# Mutating a nanobody against the UPF0122 protein GX060_08955

The target is the UPF0122 protein GX060_08955 from a Bacillota bacterium, possibly a single domain of it: MEHFIRVYQLFSFYGQLLTEKQRLAVEWYFGHDLSLAEIASELGISRQAVHDLLKRAEQTLTAYEEKLGLAESYARRQEQLAKLDQLLKQLRDDEADPRWQQVFALLAELSK

The starting binder is a nanobody: QVQLVETGGGSVQAGDSLTLSCAASERTFDINFAGWYRQVPGKEREPVAALSRLSRRTNYADSVEGRFTISRDNAKNTMYLRMSSLKPEDTAVYYCAAIHFSGGRPLLTYWGQGTQVTVSS

In silico complex, binder last:
Amino acid sequence: MEHFIRVYQLFSFYGQLLTEKQRLAVEWYFGHDLSLAEIASELGISRQAVHDLLKRAEQTLTAYEEKLGLAESYARRQEQLAKLDQLLKQLRDDEADPRWQQVFALLAELSK
Amino acid sequence: QVQLVETGGGSVQAGDSLTLSCAASERTFDINFAGWYRQVPGKEREPVAALSRLSRRTNYADSVEGRFTISRDNAKNTMYLRMSSLKPEDTAVYYCAAIHFSGGRPLLTYWGQGTQVTVSS
Repeated sequence: MEHFIRVYQLFSFYGQLLTEKQRLAVEWYFGHDLSLAEIASELGISRQAVHDLLKRAEQTLTAYEEKLGLAESYARRQEQLAKLDQLLKQLRDDEADPRWQQVFALLAELSK
Repeated sequence: QVQLVETGGGSVQAGDSLTLSCAASERTFDINFAGWYRQVPGKEREPVAALSRLSRRTNYADSVEGRFTISRDNAKNTMYLRMSSLKPEDTAVYYCAAIHFSGGRPLLTYWGQGTQVTVSS
């Protein structure tokens, strides 16, 4: 059973690689909490077809992450930047030095 | 930048109940996915429970289904995990997590520092 957080996180990396119907179904189901019946009504297909569409979308997203690892790499980079930020704050002795503002501004930009 | 702080952990006996809280520094739980994870030393962090973005659905790990309840209080910007019928195998560090639901870039997962739950037989 895939966690809601995990599926939508992968969708943020790979959603452009899904079919249009898959993207709509994932966004409506996970992003807007529509039921299978509500999505089926919107797409003009059966509830079972929506369920199959979502299952295939999840499988496709998972397969891309297994091959490309973009979500894992992004999470690892964010962890490293957070550790760097903490170390720099621990080393900072002169808060008045204007270069510190530039350092933390750069870290904030890289963490976007 | 969201900061998440877990509280409510501790040592209890098997069969006891415990409620964990996760307070957020910004408006979080009514606009983002949120959930609880746990980690036993030497193992990967595993999902325990989650709320969908608008809280119309919940997910639970099979091992906690029927014993744990996830909820939120948006006025207090706090998420909860009510744990009942605790077992020694529920012993772990529990983390709350939220995924920022903002467009245009990869979603970030924000994690708390974790709170220890220990269940003795």

The site combines a helical surface of the target, including F4, I5, Y8 and F13, with the loop around its D33. The binder's CDR1 and CDR3 lie against the helices, while CDR2 meets the loop. Numbering is sequential along each chain and follows no antibody scheme.

All structures and changes in binding here are computed, with no measurement to confirm them. Each candidate is built on and compared with the best design so far, which we call the reference.

## S to G at position 55

The binder's S55, in CDR2, hydrogen bonds through its backbone to target D33. The predicted verdict on glycine is improved binding, and it enters the reference. The bond survives, while binder N59 gains contact with target E2 and binder F101 with target S12. Glycine may let this turn adopt its bound shape with less strain.

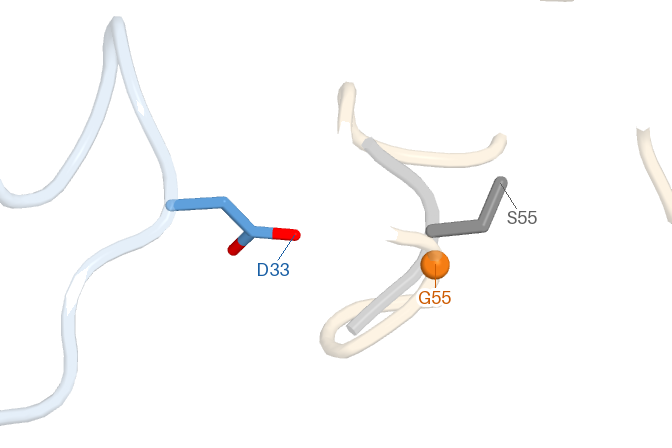
S to G at position 55 beside target D33, with the old side chain gray, the new one orange and target residues blue. Only one of the repeated predictions is pictured each time, with dashes for its possible hydrogen bonds; some don't hold up in repeat predictions, and the text doesn't count them.

## S to T at position 52, S to G at position 102

In CDR2, S52 touches target F4 and hydrogen bonds to target D33; in CDR3, S102 has no lasting contact. The double change is predicted to help binding, and both mutations are kept. T52 preserves the serine's contacts, G102 stays clear of the target, and binder A50 now reaches target F4. Threonine's methyl group may firm up this corner, but we cannot separate its effect from the glycine's.

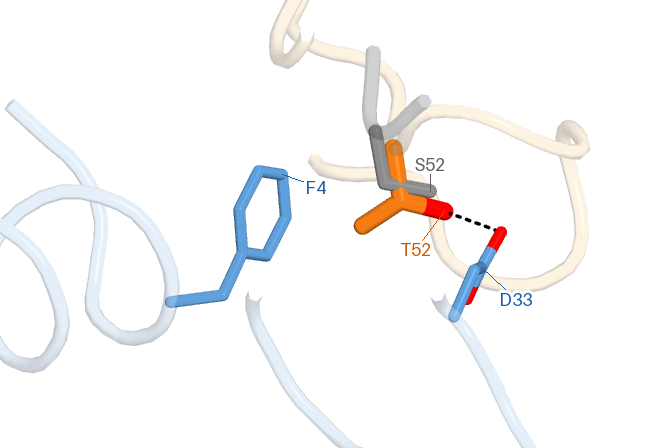
S to T at position 52, with target F4 and D33.

## F to Y at position 33, R to D at position 57

The binder's F33, in CDR1, nestles among target F4, I5, Y8 and F30. Its R57, in CDR2, forms a salt bridge with target D33 and hydrogen bonds to target Y29 and L34. Looking at this pair, the computed verdict is strongly unfavorable. Y33 touches only target M1 and I5, and D57 merely grazes target F4. A carboxylate near the target's D33 is probably repelled, though the tyrosine may also contribute.

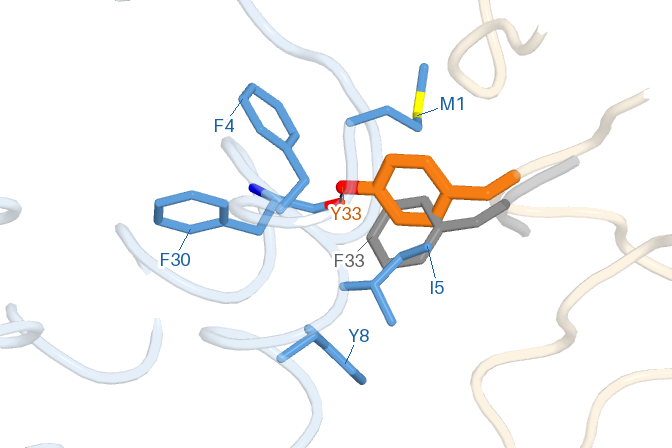
F to Y at position 33, with target M1, F4, I5, Y8 and F30.

## I to F at position 99

The binder's I99, in CDR3, rests against target I5. The phenylalanine variant is predicted to be detrimental, so isoleucine stays. F99 still touches target I5, and the contacts do not explain the loss. Perhaps a rigid ring fits this space less comfortably.

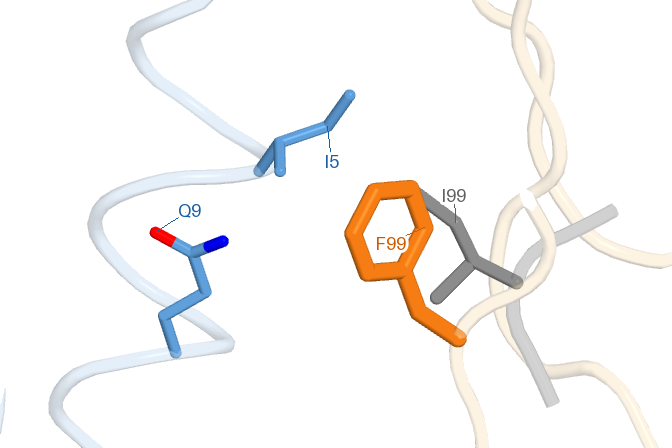
I to F at position 99, with target I5 and Q9.

## R to H at position 57, P to V at position 106

R57 ties the binder to target Y29, D33 and L34, while P106 in CDR3 lies against target F13 and Y74. Under these mutations, the interface is expected to become weaker, and neither is kept. H57 hydrogen bonds to target Y29 and D33 but forms no salt bridge, and V106 loses the proline's aromatic partners. Binder F33 also slips off target Y8 and F30. Either mutation could be responsible.

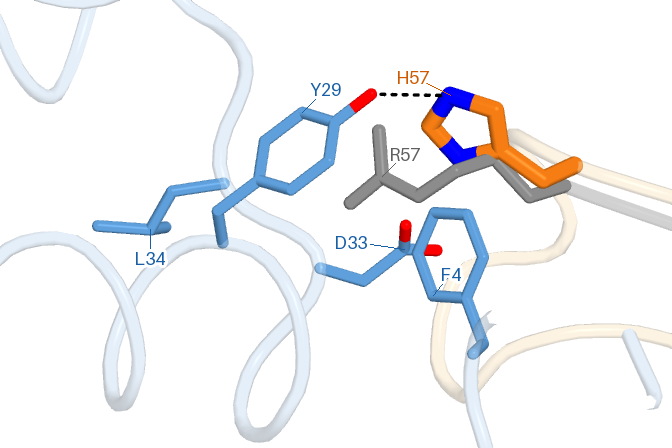
R to H at position 57, with target F4, Y29, D33 and L34.

## L to Y at position 54, R to N at position 105

L54 in CDR2 touches target D33 and bonds to it through the backbone; R105 in CDR3 touches target S12. In this mutant, predicted binding is essentially preserved, and the reference stands. Y54 repeats the leucine's contacts, while N105 adds a hydrogen bond to the backbone of target S12. That extra bond brings no evident net benefit.

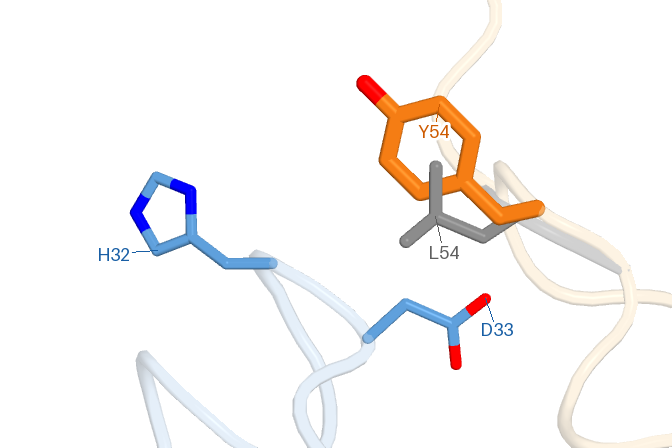
L to Y at position 54, with target H32 and D33.

## R to G at position 56

The binder's R56 hydrogen bonds with target D33 and forms a salt bridge with target E38. The predicted verdict on glycine is sharply reduced binding, so arginine stays. The candidate cannot be placed reliably on the target. Losing the charge pair, and perhaps loosening the turn with a glycine next to G55, probably undermines CDR2's hold on this acidic patch.

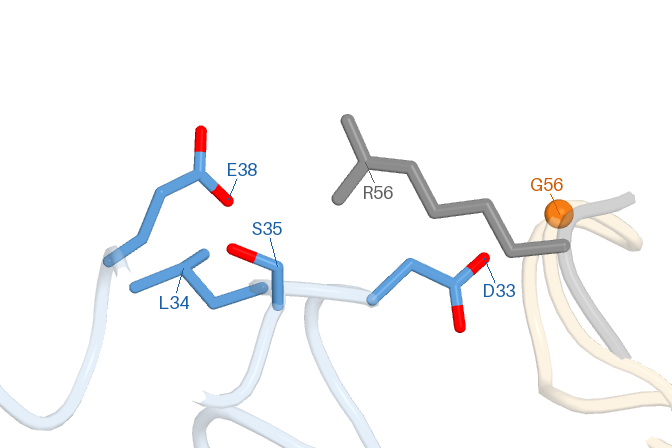
R to G at position 56, with target D33, L34, S35 and E38.

## L to G at position 107

L107 in CDR3 lies along the target helix at Y8, Q9 and S12. The change to glycine is predicted to hurt binding badly and is dropped. No trustworthy binding arrangement emerges. The leucine probably supplies a nonpolar anchor that bare backbone cannot replace.

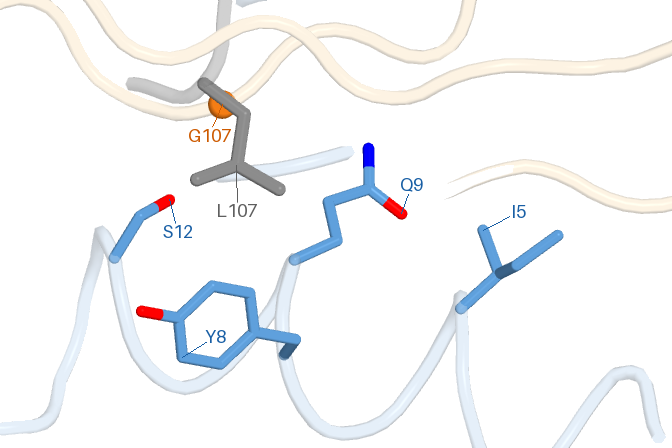
L to G at position 107, with target I5, Y8, Q9 and S12.

## L to H at position 54

The binder's L54 meets target D33 through close contact and a backbone hydrogen bond. Looking at histidine here, the computed verdict is neutral, and the reference keeps leucine. H54 retains both interactions, as tyrosine did. The position seems to tolerate different side chains provided its backbone stays in place.

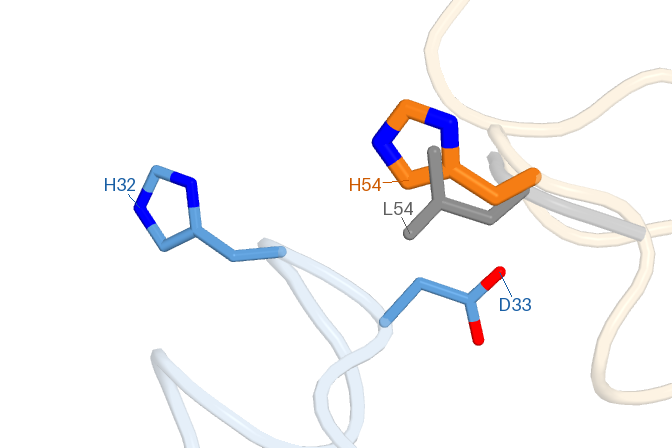
L to H at position 54, with target H32 and D33.

## G to T at position 55, I to S at position 99

The binder's G55 bonds through its backbone to target D33, and its I99 touches target I5. This variant is predicted to be severely detrimental and is set aside. Its position on the target is too uncertain to read contacts from. Branched threonine could strain the CDR2 turn, and serine removes nonpolar surface, but their shares are unknown.

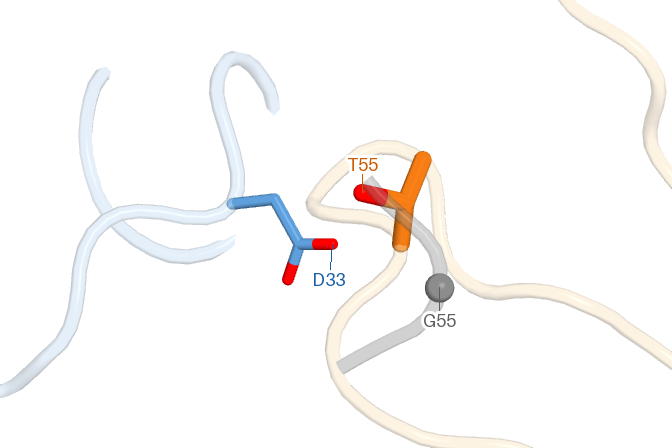
G to T at position 55 near target D33, with the variant laid onto the earlier design's pose.

## I to P at position 31, F to M at position 101

I31 in CDR1 has no persistent contact, while F101 in CDR3 touches target Y8 and G31. Under these mutations, the interface is expected to become much stronger, and both join the reference. M101 lies against target Y8, F11 and S12. P31 stays off the target, but its neighbor N32 now touches target Y8 and hydrogen bonds to the backbone of target G31. Flexible methionine may fit the helix better, and proline may brace CDR1; neither is tested alone.

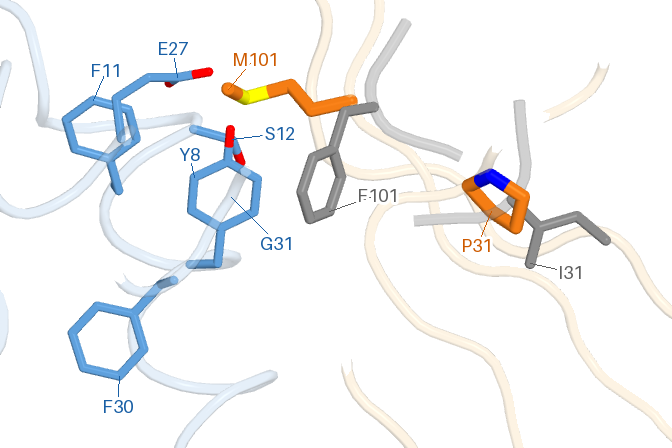
F to M at position 101 and I to P at position 31, with target Y8, F11, S12, E27, F30 and G31.

## F to Y at position 33

The binder's F33 still sits among target F4, I5, Y8 and F30. With tyrosine as the only mutation, predicted binding is diminished, so phenylalanine remains. Y33 keeps much of the packing, reaches target M1 and hydrogen bonds to the backbone of target F30, but binder A50 loses target E2 and F4. Accommodating the hydroxyl in this nonpolar pocket probably costs more than its bond returns.

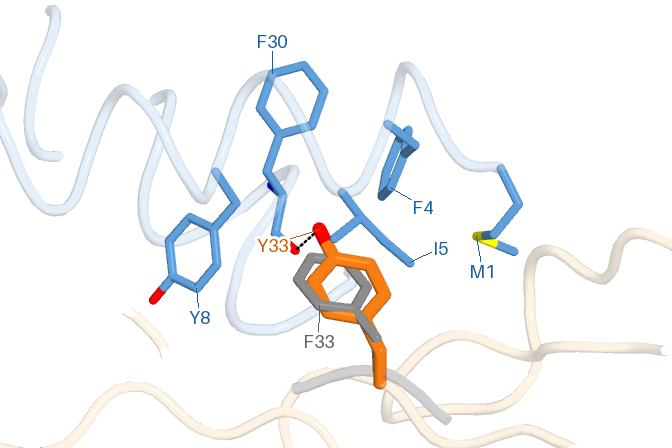
F to Y at position 33, with target M1, F4, I5, Y8 and F30.

## H to V at position 100, G to L at position 103

Neither H100 nor G103, both in CDR3, holds a contact with the target. The predicted verdict on the pair is reduced binding, and the reference is unchanged. The new side chains also stay clear, yet binder A50 and N59 lose target E2. The effect is presumably indirect, perhaps through the shape of CDR3.

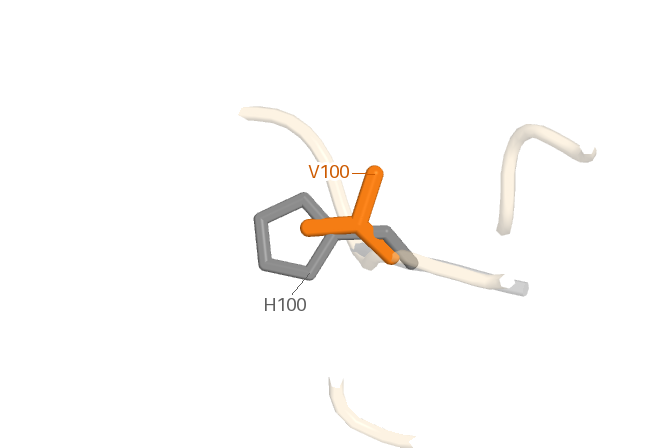
H to V at position 100, with no target residue close enough to be drawn.

## A to H at position 50, M to V at position 101

A50 in CDR2 touches target E2 and F4, and M101 spans target Y8, F11 and S12. The double change is predicted to hurt binding and is not kept. H50 contacts target F4 and I5, V101 no longer reaches target F11, and binder L107 leaves target Y8. Valine may be too short, histidine too bulky, or both.

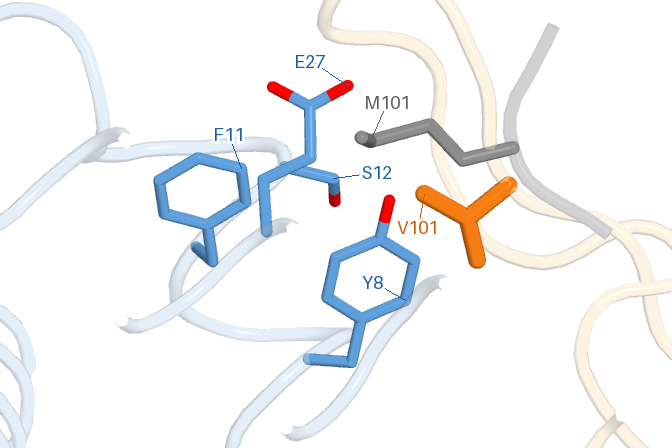
M to V at position 101, with target Y8, F11, S12 and E27.

## G to L at position 103, L to I at position 108

The binder's G103 makes no regular contact, and its L108 only brushes target Y74. Looking at these CDR3 mutations, the computed verdict is neutral, so the reference stands. Neither new residue engages the target, and binder L107 loses its backbone bond to target S12. Leucine seems tolerable at 103, which points tentatively to valine at 100 as the cause of the earlier loss.

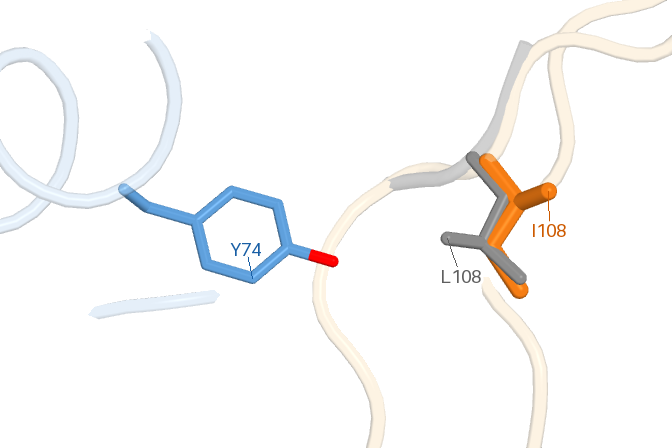
L to I at position 108, with target Y74.

## M to G at position 101, L to G at position 107

The binder's M101 and L107 together cover target Y8, Q9, F11 and S12. The double glycine variant is predicted to be highly detrimental and is discarded. The binder shifts, leaving G101 with a backbone bond to target Y8 and G107 scarcely reaching target S12. Stripping these side chains probably removes much of CDR3's grip, and glycine at 107 was already very costly alone.

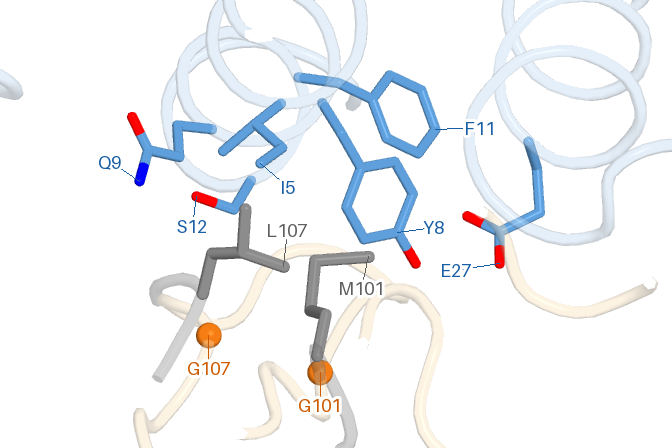
M to G at position 101 and L to G at position 107, with target I5, Y8, Q9, F11, S12 and E27.

## A to W at position 50, L to N at position 54

The binder's A50 sits against target E2 and F4, while its L54 bonds through the backbone to target D33. Under these mutations, the interface is expected to become far weaker, and neither is adopted. W50 touches target M1 and F4, and binder positions 54 and 55 both lose their backbone bonds to target D33. Since 54 accepts other residues, crowding by tryptophan is plausible, though asparagine could also reshape the turn.

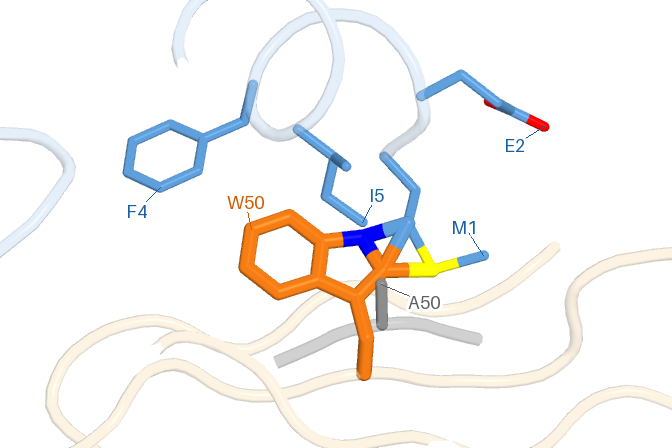
A to W at position 50, with target M1, E2, F4 and I5.

## T to K at position 52, R to N at position 53

The binder's T52 touches target F4 and hydrogen bonds to target D33, and its R53 leans on target H32. In this mutant, predicted binding is greatly diminished, so the reference is retained. No dependable model of the complex results. Lysine may be too long for a spot that suits serine and threonine, despite the nearby negative charge, but the loss of R53 could matter too.

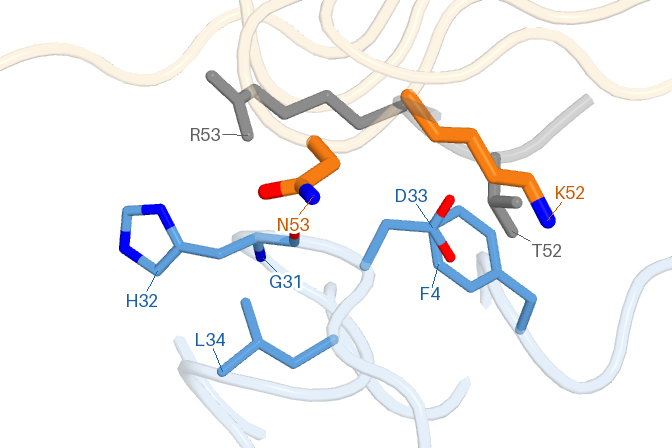
T to K at position 52 and R to N at position 53, with target F4, G31, H32, D33 and L34.

## The resulting design

The best design overall carries P31, T52, G55, M101 and G102. It is predicted to bind far better than the starting nanobody, and its interface is modelled with confidence.

Its sequence is: QVQLVETGGGSVQAGDSLTLSCAASERTFDPNFAGWYRQVPGKEREPVAALTRLGRRTNYADSVEGRFTISRDNAKNTMYLRMSSLKPEDTAVYYCAAIHMGGGRPLLTYWGQGTQVTVSS

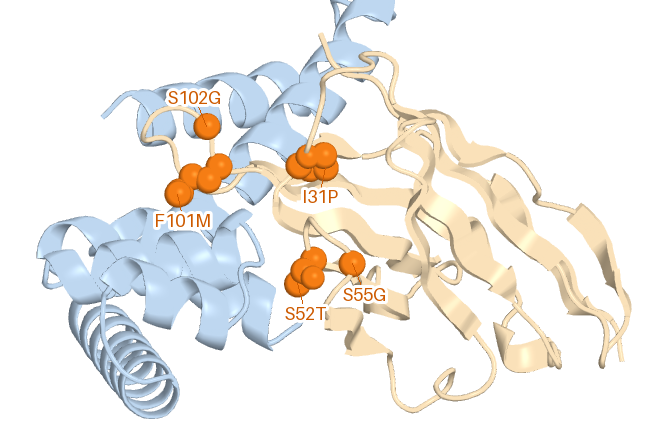
The final complex, with the target pale blue, the binder pale orange and the side chains that differ from the start as orange spheres.

## What this target wants

Along the target's helices, the predictions favor well-fitted nonpolar side chains. Binder F33 fills the pocket of target F4, I5, Y8 and F30, I99 meets target I5, and L107 lies on target Y8 and Q9. Designs also fare best with M101 reaching target F11 and P106 against target F13 and Y74, although those positions change only alongside others.

Around the target's acidic D33 and E38, the predictions favor a CDR2 turn that offers backbone hydrogen bonds and positive charge. That means a small hydroxyl-bearing residue at binder position 52, glycine at 55, arginine at 56 to pair with target E38, and probably arginine at 57. Binder position 54 accepts leucine, histidine or tyrosine.

The predictions argue against tyrosine at binder position 33, phenylalanine at 99, and glycine at 56 or 107. With less certainty, since the mutations come in pairs, they also disfavor bulk at 50 or 52, an acid at 57 and a short side chain at 101.